# An antibody Fv against a Micrococcales BRCT domain-containing protein

A loop proline, next to a histidine and ringed by charged side chains, marks the binding site on this BRCT domain-containing protein from Micrococcales. All structures and binding outcomes here come from computation, not from measurement.

Target sequence: MTKTIEAPREVQPAAQKSAVLQAGAKIVLTEDTSTPRARIEGALRATDYTPHPAVTKKVGLVVAADPDSASGKARKARDYGIPVVGEDYLWSAVLAG

Starting Fv: VH: EVQLVESGGGLVQPGGSLRLSCVASGFTFSDYDMNWVRQAPGKGLEWLSYINIDGSDTYYADSVKGRFTISRDNAKNSMYLQMNSLRAEDTAVYYCVRLGQDDDDNDVEGSFDSWGQGTLVTVSS VL: DIVMTQSPLSLPVTPGEPASISCRSSQSLGSGNDWDLDWYLQKPGQSPQLLIYLASNRASGVPDRFSGSGSGTDFTLKISRVEAEDVGVYYCMQNKSSYTFGQGTRLEIK

Here is the predicted structure of the unmutated complex.
Amino acid sequence: MTKTIEAPREVQPAAQKSAVLQAGAKIVLTEDTSTPRARIEGALRATDYTPHPAVTKKVGLVVAADPDSASGKARKARDYGIPVVGEDYLWSAVLAG
Amino acid sequence: EVQLVESGGGLVQPGGSLRLSCVASGFTFSDYDMNWVRQAPGKGLEWLSYINIDGSDTYYADSVKGRFTISRDNAKNSMYLQMNSLRAEDTAVYYCVRLGQDDDDNDVEGSFDSWGQGTLVTVSS
Amino acid sequence: DIVMTQSPLSLPVTPGEPASISCRSSQSLGSGNDWDLDWYLQKPGQSPQLLIYLASNRASGVPDRFSGSGSGTDFTLKISRVEAEDVGVYYCMQNKSSYTFGQGTRLEIK
């Protein structure tokens, strides 16, 4: 199962492109989300994604409360070219369906 | 030359609290995510908790969530584990563990590449 | 929750002979072109140390008599010629979804 992730418009240039999110992809959560992390992690697992605490080069997506997040995880994700999306995008596009 | 030294272990009664410390040296502590791992006497290894480089994000294993709190102080090259509501099954050696990263000569990103010597916590009446 | 199962749990070996330790995961450990599987060795009285990462890469300083292999859910650590210093407990660990260790395999000289 694959999904194309379209990163939010950001000032960061060509280093961040839309990516294909593979089945089994590692997904990292950062910051406090409006939905409790345990429920988000359960939904990720139900959709064959794998929640993981740390951002590494193998991570497919970072989910923040705000796609413009300045958290350490979001900044590391951008340095690696990993998409950073908001919680609303997670529910509407990544977990839809 | 990487060194991680845990302290603060000891004997505590069930329901009690204890705070573990880990002092790091030989590397730039603030560049590394850190973890706690424990090992009950004669048993295997159990990952407990993670903290990112600036302490803004933490994660816990279900077995300790709500009772244990990981923290760090980068100015002191130190990481901590506050343990509350301790139970007999928390008796273990607690290890301070560095998470490897892709940096300079370090190609072990995502692995537990450095471990302290451990500190023993005994929870007993 | 990815469960890691090792076999055997106890492995007596004659020095100079080969040894093989198996690790099975409840889910595939695939991550891109890599396998998210580490091996750790805990020698008697010591802390664990990283031995193999990404299923088959030796950590710095690890002798080449140690090798890791496998894919998917089935992984193997081999020691081509066991030496006395290899005694200890070997743990596999998955780092695809959080971190989970196998139960350990105690390697002993008989």
């Amino acid at each position: 199962m694959t999904k194309t992730i379209e990163a939010p418009r950001e000032v960061q240039p060509a280093a961040q492109k839309s990516a294909v999110l593979q089945a089994g992809a590692k997904i990292v959560l950062t910051e406090d989300t409006s939905t409790p992390r345990a429920r988000i992690e359960g939904a990720l697992r139900a959709t064959d994604y794998t929640p993981h605490p740390a951002v590494t080069k193998k991570v497919g997506l970072v989910v923040a409360a705000d796609p413009d997040s300045a958290s350490g995880k979001a900044r590391k994700a951008r340095d690696y070219g990993i998409p950073v999306v908001g919680e609303d995008y997670l529910w509407s596009a990544v977990l839809a369906g | 030359e990487v060194q991680l030294v845990e302290s603060g272990g000891g004997l505590v009664q069930p329901g009690g609290s204890l705070r573990l410390s880990c002092v790091a040296s030989g590397f730039t502590f603030s560049d590394y995510d850190m973890n706690w791992v424990r090992q009950a006497p004669g048993k295997g290894l159990e990952w407990l908790s993670y903290i990112n480089i600036d302490g803004s994000d933490t994660y816990y294993a279900d077995s300790v969530k709500g009772r244990f709190t990981i923290s760090r102080d980068n100015a002191k090259n130190s990481m901590y584990l506050q343990m509350n509501s301790l139970r007999a099954e928390d008796t273990a050696v607690y290890y301070c563990v560095r998470l490897g990263q892709d940096d300079d000569d370090n190609d072990v990103e995502g692995s537990f590449d450095s471990w302290g010597q451990g500190t023993l916590v005994t929870v007993s009446s | 929750d990815i469960v890691m199962t090792q076999s055997p749990l106890s492995l007596p070996v004659t020095p100079g002979e080969p040894a093989s330790i198996s690790c099975r995961s409840s889910q595939s450990l695939g991550s891109g072109n890599d396998w998210d599987l580490d091996w750790y060795l805990q020698k008697p009285g010591q802390s664990p140390q990283l031995l193999i990462y990404l299923a088959s890469n030796r950590a710095s300083g690890v002798p080449d008599r140690f090798s890791g292999s496998g894919s998917g859910t089935d992984f193997t650590l081999k020691i081509s010629r066991v030496e006395a210093e290899d005694v200890g407990v070997y743990y596999c660990m998955q780092n695809k979804s959080s971190y989970t260790f196998g139960q350990g395999t105690r390697l002993e000289i008989k």

Numbering runs sequentially along each chain, not by an antibody scheme. Residues labelled heavy or light belong to the binder. Each round modifies the best design so far, called the reference.

## The lysine-rich edge

Round 1 changes light Asp36 to Glu in CDR-L1, where the aspartate forms a salt bridge with target Lys26. The replacement appears to improve predicted binding greatly, and the variant becomes the reference. Glutamate keeps the bridge and lies against target Lys26 and Lys58, while heavy Glu109 gains a salt bridge to target Lys76. The extra methylene probably lets the acid reach further among the lysines.

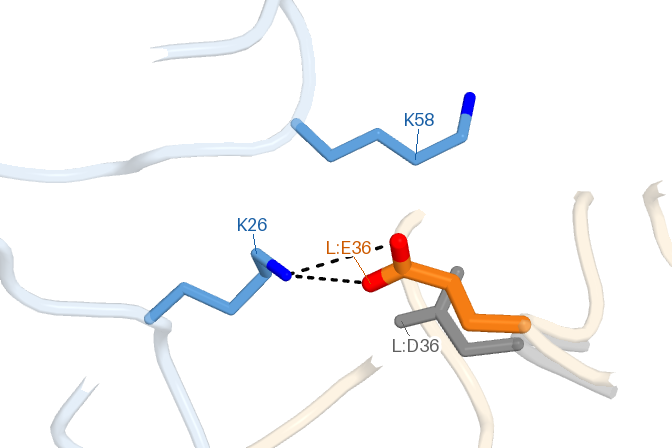
Light Asp36 to Glu beside target Lys26 and Lys58, with the old side chain gray, the new one orange and target residues blue. Only one of the repeated predictions is pictured each time, with dashes for its possible hydrogen bonds; the text follows the consensus of the predictions, so the two can differ.

Round 2 changes heavy Glu109 to Asp in CDR-H3. The glutamate touches target Thr56, pairs with Lys76, and hydrogen-bonds to Tyr80 and the Lys57 backbone. The variant is predicted to perform on par with the reference, which stays. The shorter acid keeps target Thr56 and Lys57 but loses Lys76 and Tyr80. Those more distant contacts may be worth little, or shifts elsewhere may offset their loss.

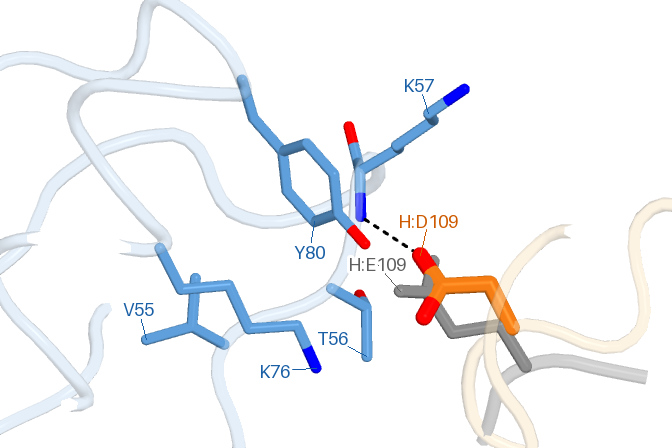
Heavy Glu109 to Asp, with target Thr56, Lys57, Lys76 and Tyr80.

## The proline and its surroundings

Round 3 changes heavy Asp57 to Tyr in CDR-H2. The aspartate hydrogen-bonds to target Thr30 and forms salt bridges with Arg37 and Lys73. Predicted affinity drops steeply relative to the reference. The variant cannot be placed reliably, so its contacts are unknown, but a bulky neutral ring is probably a poor substitute for a small acid between basic residues.

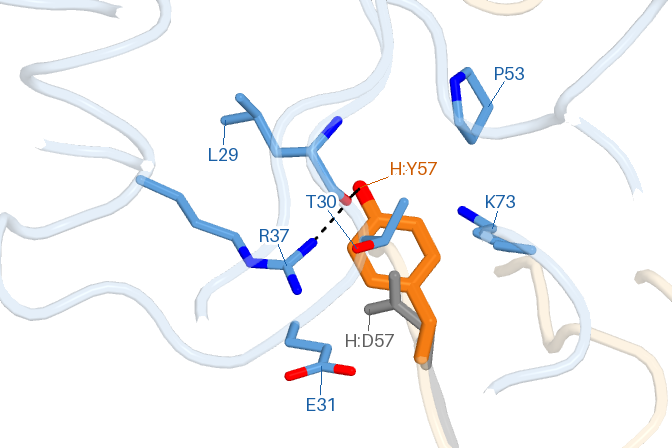
Heavy Asp57 to Tyr, with target Thr30, Arg37 and Lys73.

Round 4 changes light Tyr99 to Arg in CDR-L3, where the ring rests against target His52 and Pro53. The modelled effect on target engagement is a large reduction. No dependable binding mode emerges. Arginine likely gives up a flat surface suited to these rings and brings positive charge to an already basic site.

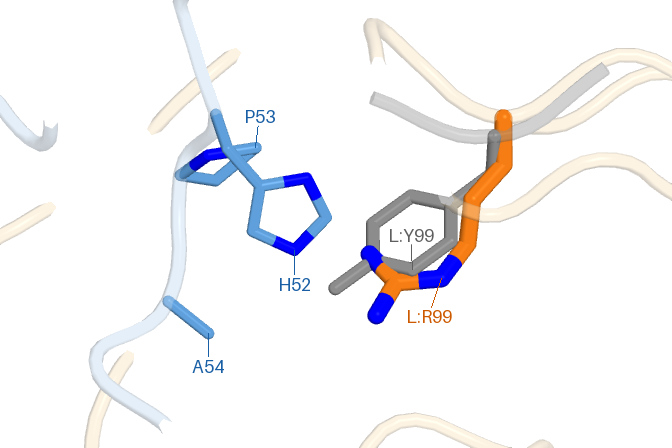
Light Tyr99 to Arg, laid onto the earlier design's pose, with target His52 and Pro53.

Round 5 changes heavy Tyr59 to Asp in CDR-H2. The tyrosine lies against target Arg37 and Pro53 and hydrogen-bonds to the Leu29 backbone. The replacement appears to impair predicted binding severely, leaving the complex's arrangement uncertain. Aspartate is presumably too short to reach that backbone and too polar to cover the proline, despite the arginine nearby.

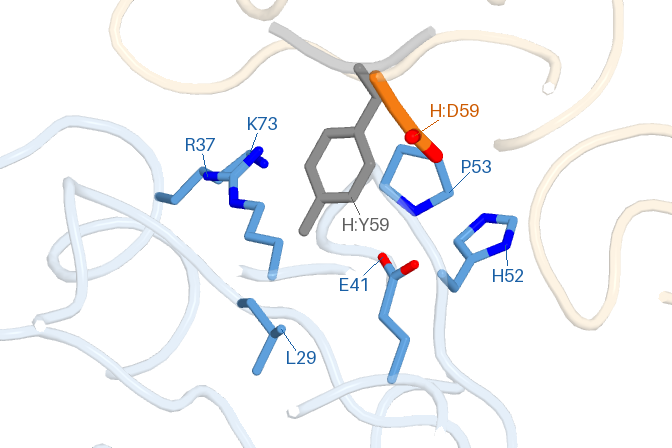
Heavy Tyr59 to Asp, overlaid on the earlier design's pose, with target Leu29, Arg37 and Pro53.

Round 6 changes heavy Asp57 to Gln, at the acid that contacts target Thr30, Arg37 and Lys73. In the model, the variant performs far worse than the reference and has no trustworthy placement. Glutamine can hydrogen-bond but is longer and neutral, which suggests that polarity alone is not enough here.

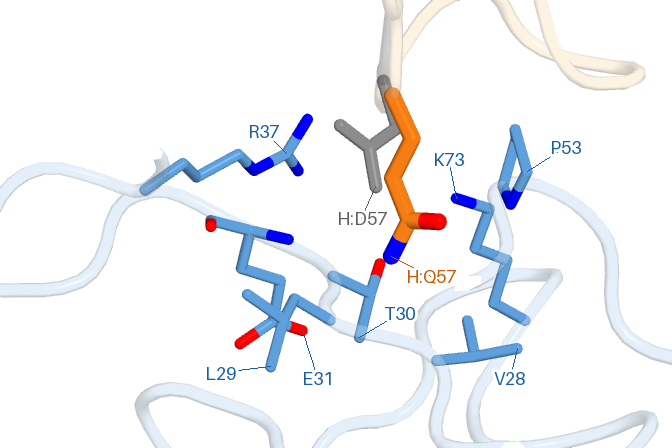
Heavy Asp57 to Gln, set onto the earlier design's pose, with target Thr30, Arg37 and Lys73.

Round 7 changes heavy Leu99 to Val in CDR-H3, where the leucine only grazes target Ala54. Computed affinity falls far below that of the reference, and the docking is unreliable. So faint a contact does not explain the loss. Leucine may support the loop's shape in a way the shorter, beta-branched valine cannot.

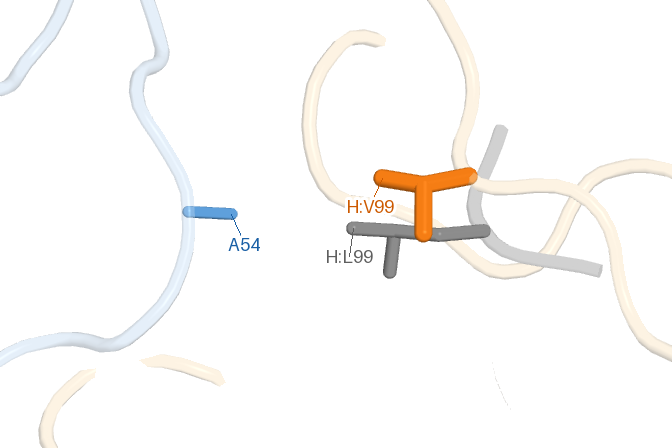
Heavy Leu99 to Val, with target Ala54.

## The histidine and the threonine loops

Round 8 changes heavy Gly110 to Asp in CDR-H3. The glycine makes only marginal contact with target Thr56. Predicted target engagement improves, and this variant becomes the reference. Aspartate forms a salt bridge with target Lys26, hydrogen-bonds to His52 and sits against Thr56. Filling this space with an acid apparently outweighs the accompanying losses, including the bridge from heavy Glu109 to target Lys76.

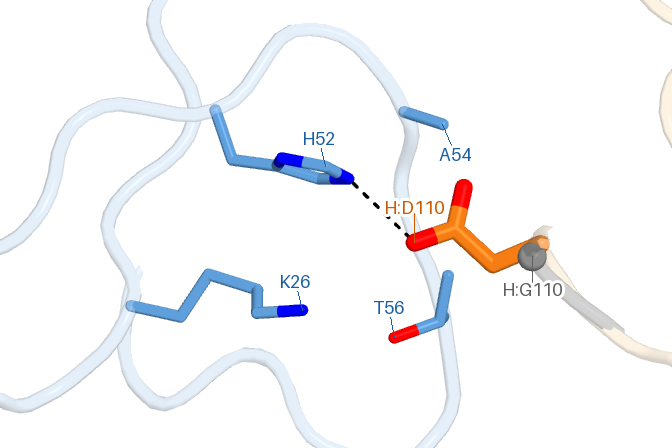
Heavy Gly110 to Asp, with target Lys26, His52 and Thr56.

Round 9 changes heavy Asp57 to Arg. The aspartate still bonds to target Thr30 and pairs with Arg37 and Lys73. The replacement appears to weaken predicted binding. Arginine lies along target Val28 and Thr30 and hydrogen-bonds to the Pro53 backbone. These contacts probably recover only part of what the short acid provides.

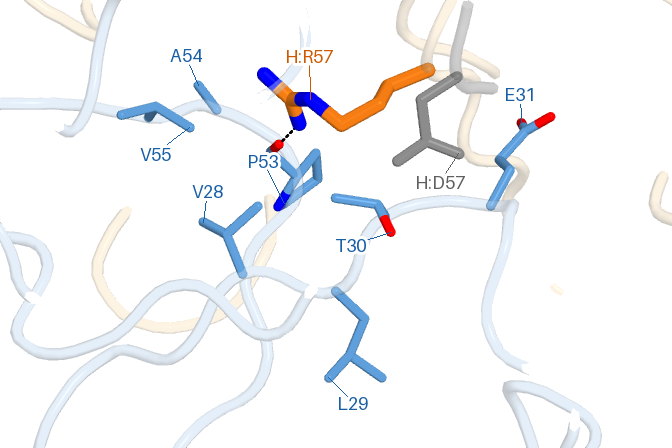
Heavy Asp57 to Arg, with target Val28, Thr30 and Pro53.

Round 10 tries heavy Glu109 to Asp again, now beside heavy Asp110. The glutamate touches target Thr56 and hydrogen-bonds to Tyr80 and the Lys57 backbone. The variant's predicted performance is level with the reference, which is retained. Only the bond to target Tyr80 disappears at this position, and heavy Tyr59 gains one to target Glu41. Either acid length seems acceptable.

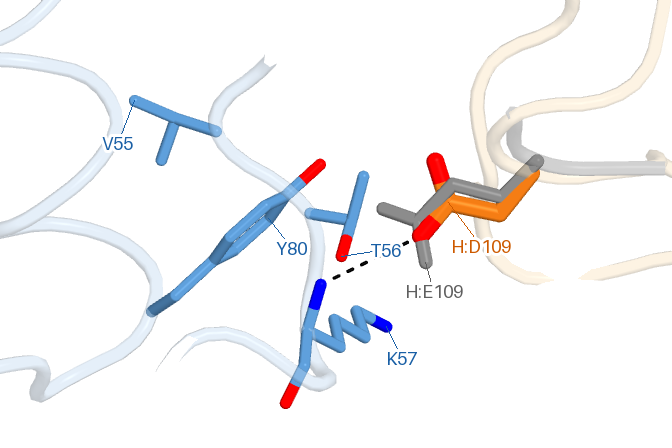
Heavy Glu109 to Asp, with target Thr56, Lys57 and Tyr80.

## The backbone edges near the proline

Round 11 changes heavy Tyr59 to Phe together with light Ser97 to Arg in CDR-L3. The tyrosine touches target Arg37 and Pro53 and bonds to the Leu29 backbone, while the serine bonds to the Pro51 backbone. Predicted affinity decreases relative to the reference. Phenylalanine keeps the ring contacts, but both hydrogen bonds vanish, and the new arginine touches target Thr50 close to the like-charged Arg45. Either replacement could be responsible.

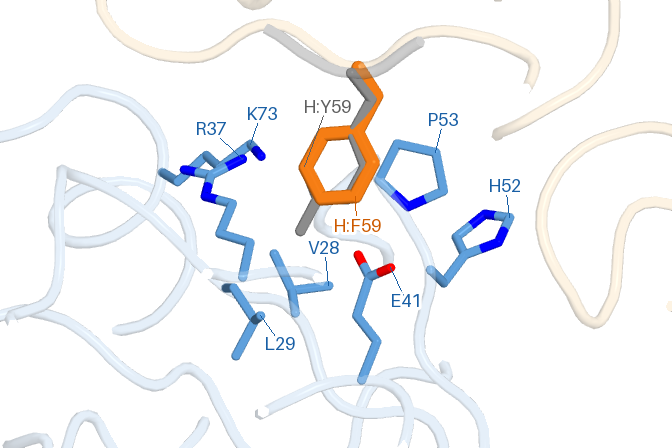
Heavy Tyr59 to Phe, with target Leu29, Arg37 and Pro53.

Round 12 changes light Ser97 to Asn alone, at the serine bonded to the target Pro51 backbone. Modelled engagement is reduced. Asparagine touches target Thr50 but, like arginine, loses the hydrogen bond, so a small hydroxyl probably fits this spot best.

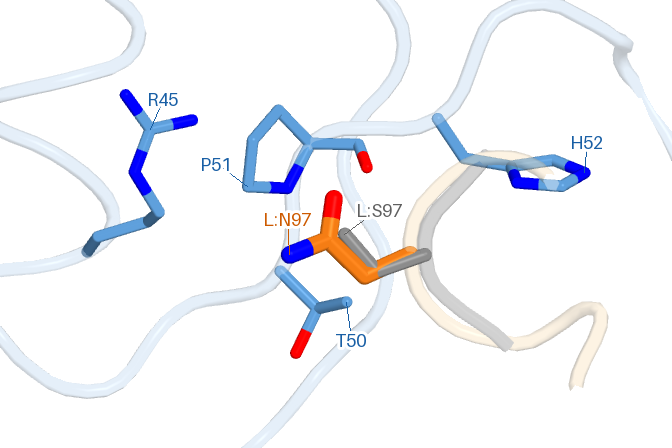
Light Ser97 to Asn, with target Thr50 and Pro51.

## The surface under CDR-H2 and CDR-L3

Round 13 changes heavy Tyr50 to Phe in CDR-H2, where the tyrosine meets target Pro53, Ala54 and Lys73. The replacement appears to improve predicted binding and is carried forward. Phenylalanine keeps target Pro53 and Ala54 but leaves Lys73, and heavy Asp33 gains a salt bridge to target Lys76. The old hydroxyl has no hydrogen-bond partner on the target, so removing it may spare the cost of burying a polar group.

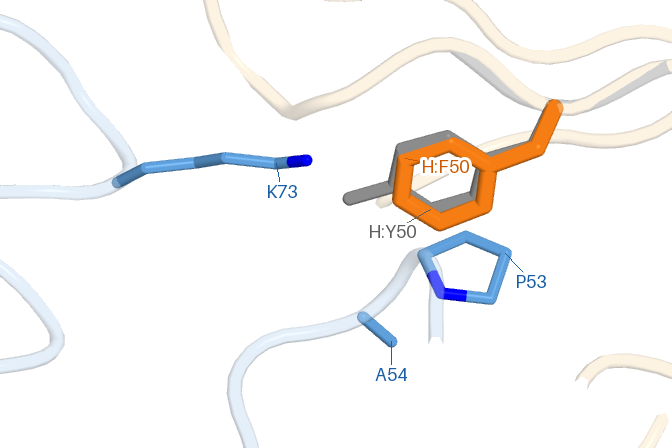
Heavy Tyr50 to Phe, with target Pro53, Ala54 and Lys73.

Round 14 changes heavy Asp57 to Gly. The aspartate now touches target Thr30, pairs with Arg37 and Lys73, and bonds to the backbone of Glu31, near that residue's like charge. The variant is computed to perform worse than the reference. Glycine just brushes target Lys73, and heavy Thr58 loses its backbone bond to target Glu31. Relieving the repulsion seemingly does not repay the lost contacts.

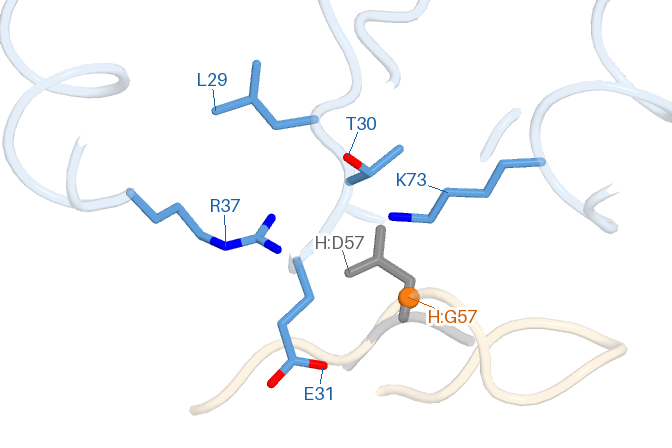
Heavy Asp57 to Gly, with target Thr30, Glu31, Arg37 and Lys73.

Round 15 changes heavy Thr58 to Arg together with light Ser98 to Tyr. The threonine hydrogen-bonds to target Glu31 and uses its backbone to bond with Glu31 and Arg37. The serine touches target Pro53 and makes a backbone bond to His52. Predicted affinity increases, and the pair enters the reference.

The backbone bonds persist. Arginine adds a salt bridge to target Glu31, while tyrosine spreads over target Pro51, Pro53 and Glu41 and hydrogen-bonds to that glutamate. Heavy Asp57 loses its bridge to target Arg37. Both new side chains look complementary to their surroundings, but neither can be credited alone.

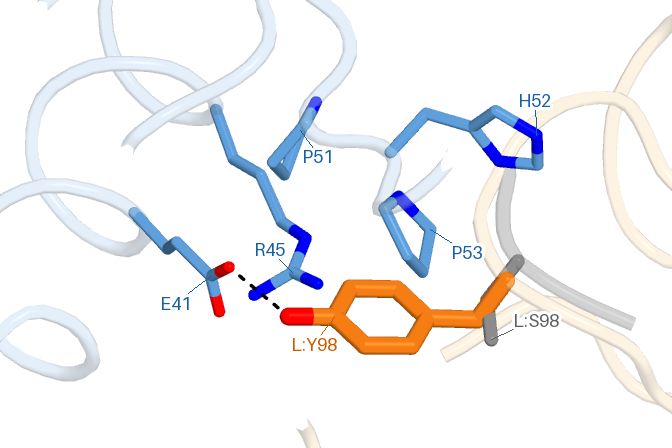
Light Ser98 to Tyr, with target Glu41, Pro51, His52 and Pro53.

## The rim at target Lys57

Round 16 changes heavy Asp102 to Trp in CDR-H3, where the aspartate now only skims target Lys57. Predicted engagement is comparable, so the reference stands. Tryptophan rests against the lysine, and heavy Glu109 regains its bond to target Tyr80. The position is probably too peripheral for the added surface to matter.

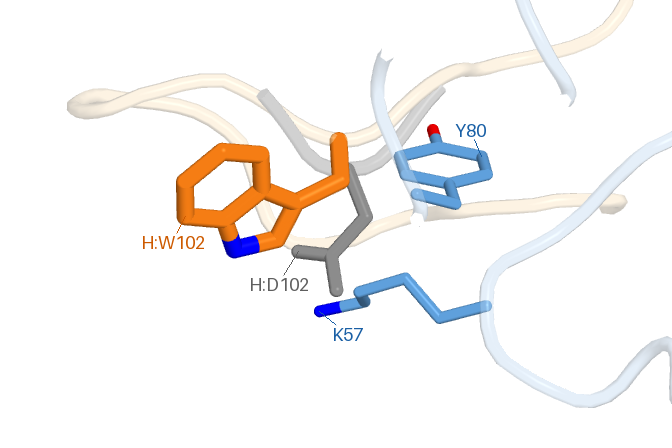
Heavy Asp102 to Trp, with target Lys57 and Tyr80.

## The whole interface

The best design is the round 15 variant, combining light Asp36 to Glu, light Ser98 to Tyr, heavy Tyr50 to Phe, heavy Thr58 to Arg and heavy Gly110 to Asp. It is predicted to bind far better than the start, with a confidently modelled interface.

Final Fv: VH: EVQLVESGGGLVQPGGSLRLSCVASGFTFSDYDMNWVRQAPGKGLEWLSFINIDGSDRYYADSVKGRFTISRDNAKNSMYLQMNSLRAEDTAVYYCVRLGQDDDDNDVEDSFDSWGQGTLVTVSS VL: DIVMTQSPLSLPVTPGEPASISCRSSQSLGSGNDWELDWYLQKPGQSPQLLIYLASNRASGVPDRFSGSGSGTDFTLKISRVEAEDVGVYYCMQNKSYYTFGQGTRLEIK

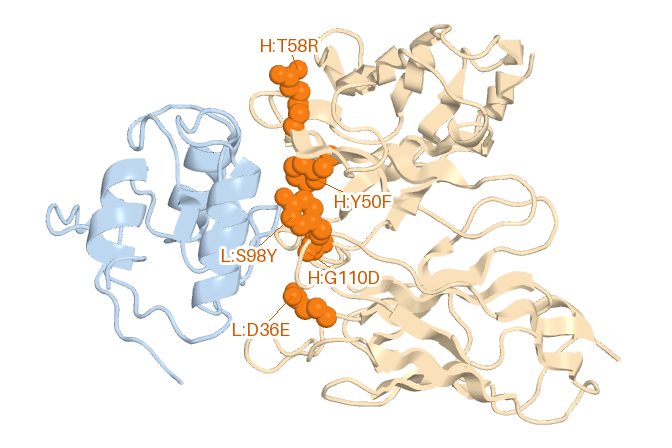
The final complex, with the target pale blue, the binder pale orange and side chains that differ from the start as orange spheres.

The predictions favor aromatic cover over target Pro53, from phenylalanine at heavy 50 and tyrosines at heavy 59 and light 99. They favor acids facing target Lys26, His52 and Lys58, namely glutamate at light 36 and aspartate at heavy 110. Arginine at heavy 58 and tyrosine at light 98, tested only together, supply partners for target Glu31 and Glu41.

Heavy 57 prefers aspartate to every alternative tried, although its salt bridges are absent from the final model. Light 97 prefers serine, and heavy 99 prefers leucine to valine. Heavy 109 accepts either acid, and heavy 102 accepts aspartate or tryptophan. The replacements to avoid are those that swap the rings on the proline for charged side chains, remove the short acid at heavy 57, or give up the serine's bond to the target Pro51 backbone.